# Side-chain replacements in a minibinder against an archaeal biotin/lipoate ligase

This site on an archaeal biotin/lipoate A/B protein ligase poses a mixed chemical problem. A binder has to pair with the backbone of an exposed strand, cover aromatic and aliphatic patches, and fit among glycine-rich loops and charged side chains.

Target sequence: MRWRLLLESGDAALNMAIDEALMRFGIPTVRFYRFSPSAITIGYFQRISSSVNLEEVRRANVRVVRRITGGGSVYHDENGELTYSVAGGEALFPRGVLESMKYICEGVVRTIRILGADAEFSGVNDVLISNKKVSGSAQAREGGNLLQHGTIMYATDLERLASLLWVPREKLEDKGLKSILERVTTISREVNRDLSFDEVLNAAIEGFSFLGEFQEGELSEEEWKLVDMLVEKYSSDSWNFRR

Starting minibinder, 94 residues: GREEKFKRIYEKRKKRFIESVGDLVKILKVGLKLGKKTGDIEETEERVEQVLDSLVHLVEEYENFVKRLVEAYEAGMENPTEEDFDVDEIIPGK

The binder meets the site mainly with two helices and a short strand near its C-terminus. All structures and outcomes here are computed predictions, untested by experiment. Each step makes one replacement in the running best, and only a replacement that ranks higher is carried forward.

## 1. Isoleucine 90 to methionine

Changing isoleucine 90 to methionine in the binder's strand is predicted to be very harmful. Isoleucine rests against the target's Tyr44, Phe45 and Thr69, whereas methionine finds no stable partner. The binder shifts and loses its salt bridges to target Glu90 and Arg95. A compact, branched side chain probably fits this patch better than a long, flexible one.

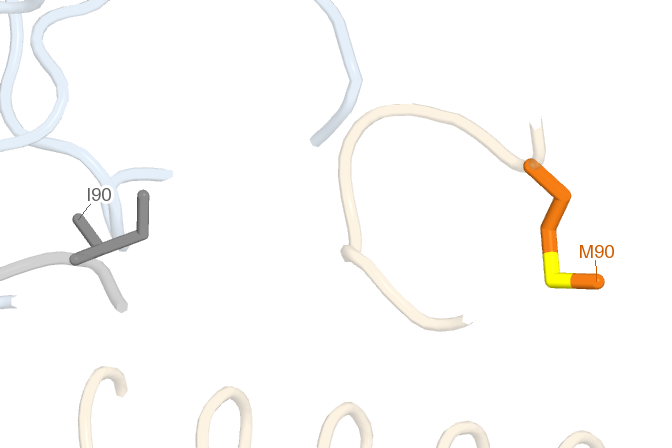
Isoleucine 90 (gray) to methionine (orange), with the old binder laid onto the new pose; target residues, blue elsewhere, are too distant to be drawn. Each close-up shows one of several predicted models, with close polar atoms joined by dashes; the text goes by what most predictions agree on, which may be fewer bonds.

## 2. Isoleucine 91 to tyrosine

The neighbouring replacement, isoleucine 91 to tyrosine, ranks higher and gives the new running best. The position keeps its contact with target Val97 and its backbone hydrogen bond to Gln139, while its packing moves from Gln139 to Arg141. A flat ring may suit the arginine's extended surface. Further along, binder Lys94 gains a backbone hydrogen bond to target Ser137.

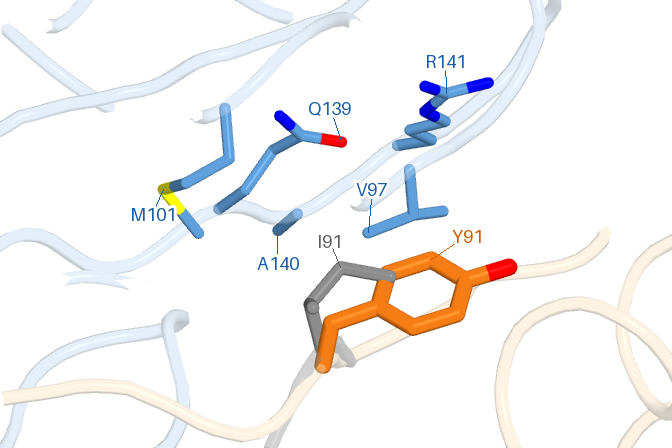
Isoleucine 91 to tyrosine, with target Val97, Gln139 and Arg141.

## 3. Lysine 94 to tyrosine

At the binder's C-terminus, lysine 94 to tyrosine is predicted to be helpful and is carried forward with Tyr91. Lysine touches target Gly71 and Val74 but holds its positive charge near Lys133. Tyrosine keeps the backbone hydrogen bonds to target Lys133 and Ser137, lies against Arg67, Val74, Gly136 to Ala138, His149 and Gly150, and hydrogen-bonds to the His149 backbone. Fuller packing and relief of charge repulsion may both contribute.

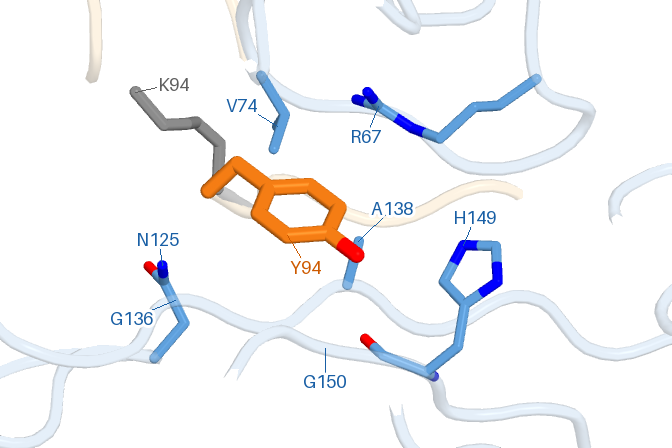
Lysine 94 to tyrosine, with target Arg67, Val74, Ala138 and His149.

## 4. Glycine 93 to tyrosine

Changing glycine 93 to tyrosine in the binder's tail ranks far lower. Glycine only grazes the target's Gly70 to Gly72, Asn125, Ser137 and Ala138. Tyrosine instead lies against target Val97, Gln139 and Arg141, the partners of binder Tyr91 in the running best, and the binder moves. The ring seems too large for the space glycine occupies.

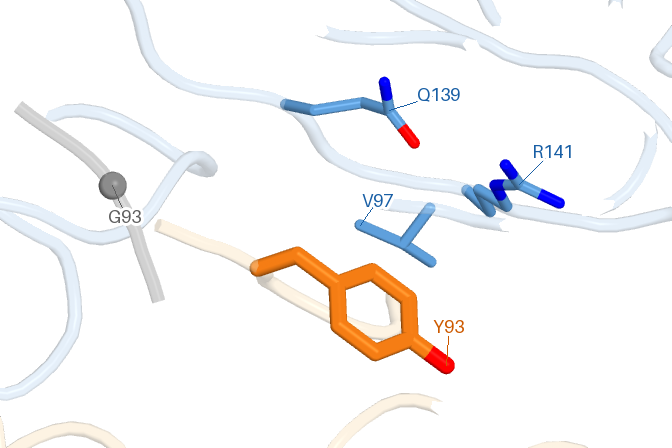
Glycine 93 to tyrosine, with the old binder laid onto the new pose beside target Val97, Gln139 and Arg141.

## 5. Glycine 93 to phenylalanine

Glycine 93 to phenylalanine is also predicted to be very harmful. Unlike glycine, the ring packs broadly, reaching target Val97, Met101, Val124, Asn125, Ala138 and Gln139, but binder Arg47 loses its salt bridge to target Asp126. Added contact evidently does not repay the cost of accommodating bulk here.

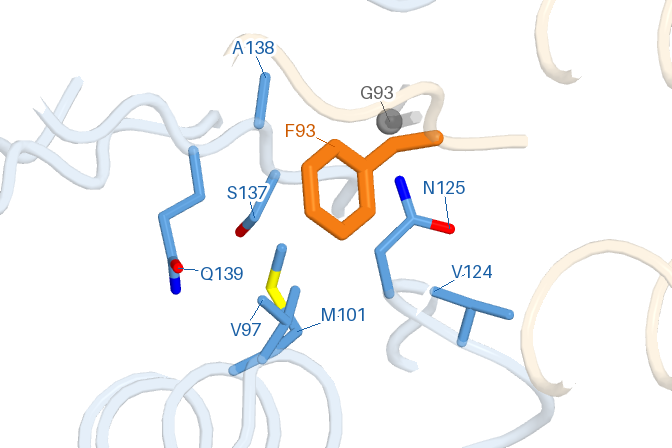
Glycine 93 to phenylalanine, with target Val97, Met101, Val124 and Asn125.

## 6. Glutamate 42 to aspartate

In the binder's second helix, glutamate 42 to aspartate is predicted to be harmless. The shorter acid loses glutamate's salt bridge to target Arg169 and makes no lasting contact of its own. The bridge appears to contribute little, as is common when water competes for both charges.

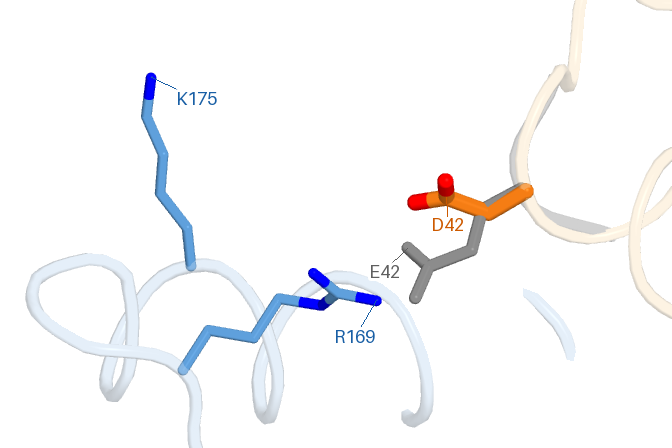
Glutamate 42 to aspartate, with target Arg169 and Lys175.

## 7. Tyrosine 91 to phenylalanine

Tyrosine 91 to phenylalanine ranks about level with the running best, so tyrosine stays. Phenylalanine preserves the packing against target Val97 and Arg141 and the backbone hydrogen bond to Gln139. This suggests that the ring supplies the advantage over isoleucine and that the hydroxyl is dispensable.

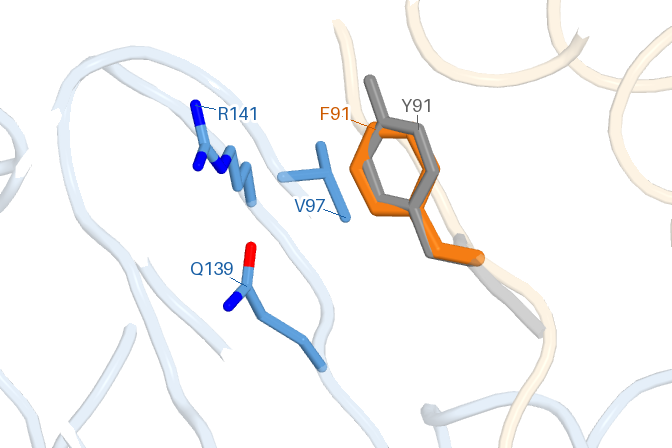
Tyrosine 91 to phenylalanine, with target Val97, Gln139 and Arg141.

## 8. Tyrosine 91 to aspartate

With tyrosine 91 changed to aspartate, the design ranks far lower. Packing against target Val97 and Arg141 disappears, the backbone hydrogen bond moves from Gln139 to Arg141, and the binder is displaced. Aspartate forms no salt bridge with the arginine, so an opposite charge appears to be a poor substitute for nonpolar surface.

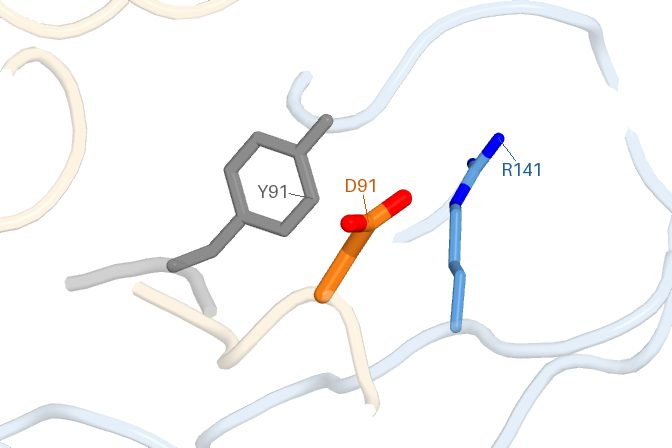
Tyrosine 91 to aspartate, with the old binder laid onto the new pose beside target Arg141.

## 9. Aspartate 40 to serine

Aspartate 40 to serine, in the loop between the binder's helices, leaves the ranking essentially unchanged. Aspartate forms a salt bridge with target Arg183, while serine has no consistent partner. Binder Glu42 also loses its bridge to target Arg169, implying that neither pair is essential.

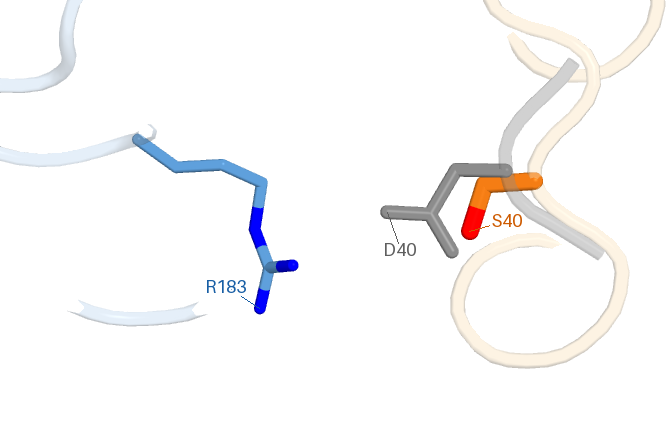
Aspartate 40 to serine, with target Arg183.

## 10. Arginine 47 to isoleucine

Changing arginine 47 to isoleucine in the second helix is predicted to be harmless. Arginine hydrogen-bonds to target Asn125 and pairs with Asp126, whereas isoleucine merely brushes Val124. The polar contacts may gain little more than they cost in lost hydration.

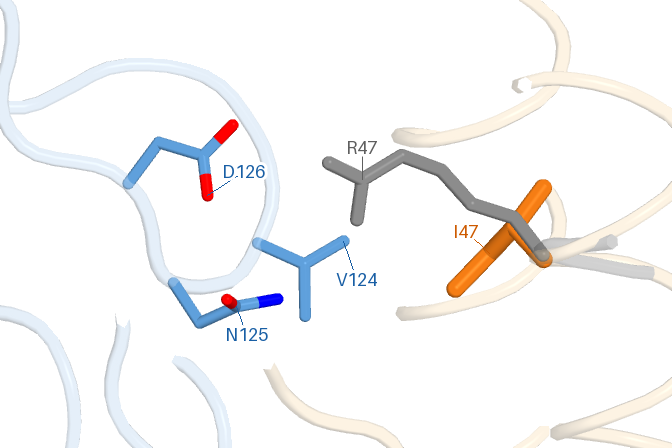
Arginine 47 to isoleucine, with target Val124, Asn125 and Asp126.

## 11. Histidine 57 to isoleucine

Further along that helix, histidine 57 to isoleucine ranks lower. Both side chains sit against target Tyr44 and Phe45, so the contacts alone do not explain the result. Histidine's flat ring may meet these aromatics better, or the β-branched isoleucine may sit less comfortably in the helix.

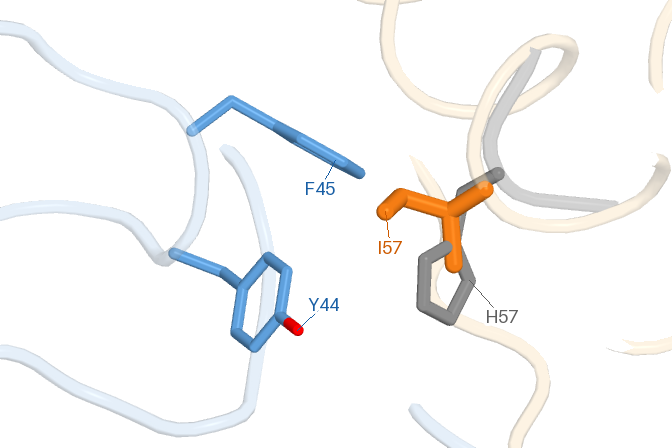
Histidine 57 to isoleucine, with target Tyr44 and Phe45.

## 12. Glutamate 43 to proline

Glutamate 43 to proline is predicted to be harmful. It removes a negative charge near target Asp126, which might be expected to help, and leaves only a glancing contact with Arg183. Proline cannot donate a backbone hydrogen bond, so the penalty may come from disturbing the binder's second helix.

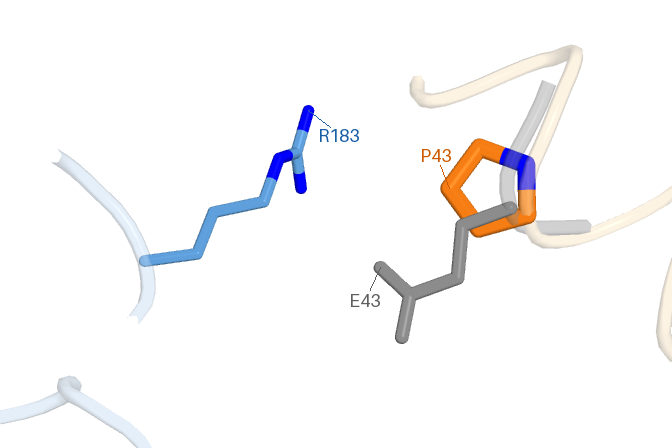
Glutamate 43 to proline, with target Arg183.

## 13. Glutamate 42 to arginine

The charge reversal from glutamate 42 to arginine ranks about the same as the running best. Arginine gives up the salt bridge to target Arg169 but lies against it and Trp166, hydrogen-bonds to the Val167 backbone and pairs with Glu173. Binder Glu45 takes over the bridge to target Arg169. This region seems able to accommodate either charge.

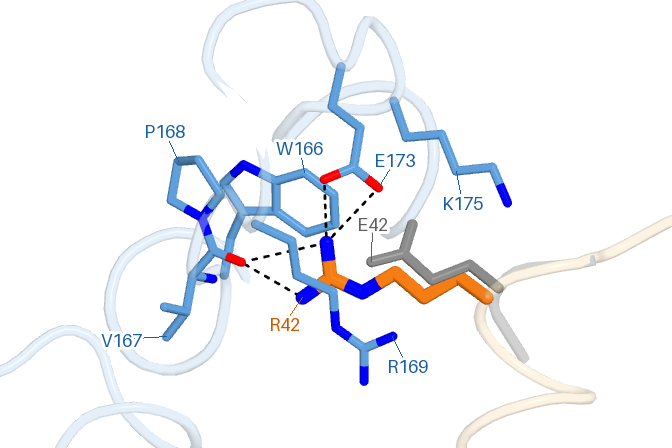
Glutamate 42 to arginine, with target Trp166, Val167, Arg169 and Glu173.

## 14. Arginine 47 to histidine

Arginine 47 to histidine is predicted to be harmless. Like isoleucine, histidine drops the polar contacts with target Asn125 and Asp126 and only skims Val124. The agreement between such different side chains suggests that this position carries little of the interface.

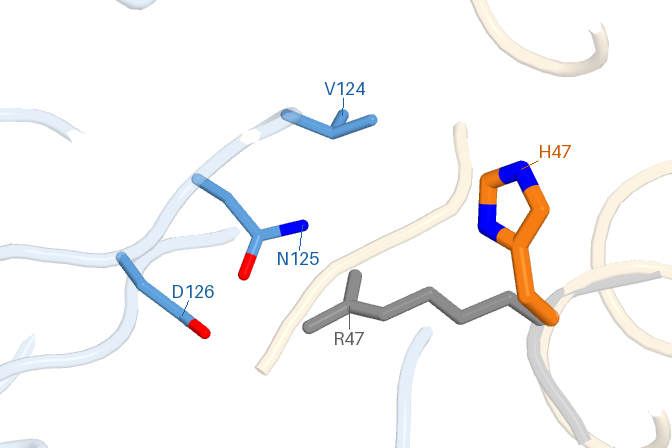
Arginine 47 to histidine, with target Val124, Asn125 and Asp126.

## 15. Glycine 93 to asparagine

Changing glycine 93 to asparagine ranks lower, though less severely than the aromatic replacements. Asparagine turns light contacts into packing against target Gly71 and Asn125 and a hydrogen bond to the Ser137 backbone. Binder Pro92 and Tyr94 form new backbone hydrogen bonds to target Asn125 and Val124, respectively. Even a modest side chain may push the tail out of its preferred path.

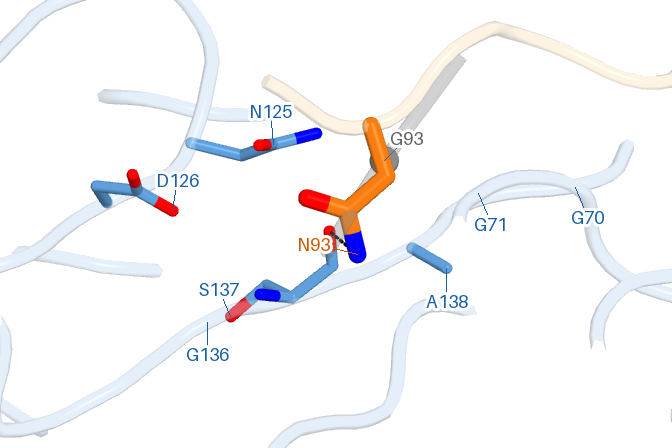
Glycine 93 to asparagine, with target Gly71, Asn125 and Ser137.

## 16. Glutamate 19 to leucine

In the binder's first helix, glutamate 19 to leucine makes no appreciable difference to the ranking. In the running best, glutamate scarcely reaches target Arg95, and leucine makes no persistent contact. There is apparently little here to lose.

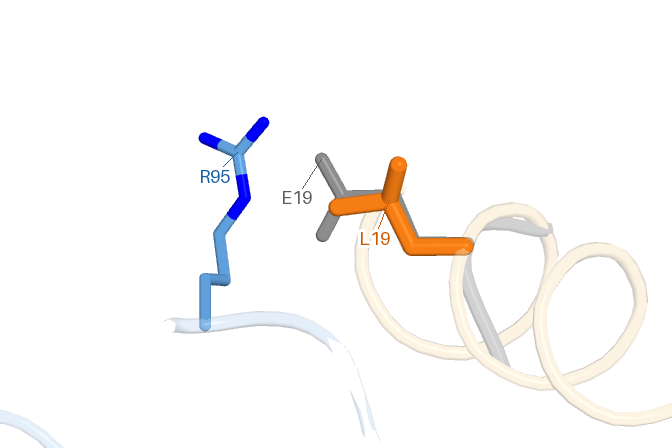
Glutamate 19 to leucine, with target Arg95.

## 17. Aspartate 86 to asparagine

Aspartate 86 to asparagine, in the loop before the binder's strand, is predicted to be harmless. The neutral amide keeps the contact with target Gly143 and adds packing and a hydrogen bond with Glu142. These bring no clear gain, and the running best stands.

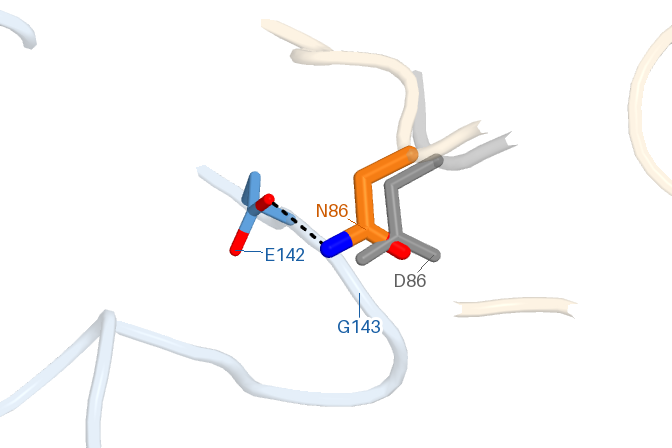
Aspartate 86 to asparagine, with target Glu142 and Gly143.

## What the target wants from a binder

The best design overall comes from step 3. It combines isoleucine 91 to tyrosine with lysine 94 to tyrosine, ranks far higher than the start, and has a confidently predicted interface.

Final sequence: GREEKFKRIYEKRKKRFIESVGDLVKILKVGLKLGKKTGDIEETEERVEQVLDSLVHLVEEYENFVKRLVEAYEAGMENPTEEDFDVDEIYPGY

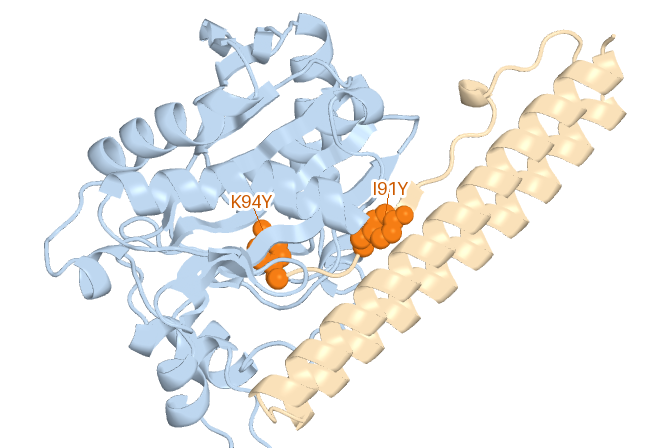
The final complex, with the target pale blue, the binder pale orange and the side chains that differ from the start as orange spheres.

The predictions favor a binder whose strand and tail pair with the target's backbone at Ser137, Gln139 and Arg141. Along that segment, they favor branched Ile90 against target Tyr44, Phe45 and Thr69, an aromatic ring at 91 against target Val97 and Arg141, glycine at 93, and tyrosine at 94 beside target Val74 and His149. On the binder's second helix, histidine is preferred to isoleucine at 57.

Binder positions 19, 40, 42, 47 and 86 tolerate the replacements tried, even where salt bridges are lost. The predictions argue against methionine at 90, aspartate at 91, proline at 43 and added bulk at 93, even when that bulk makes new contacts.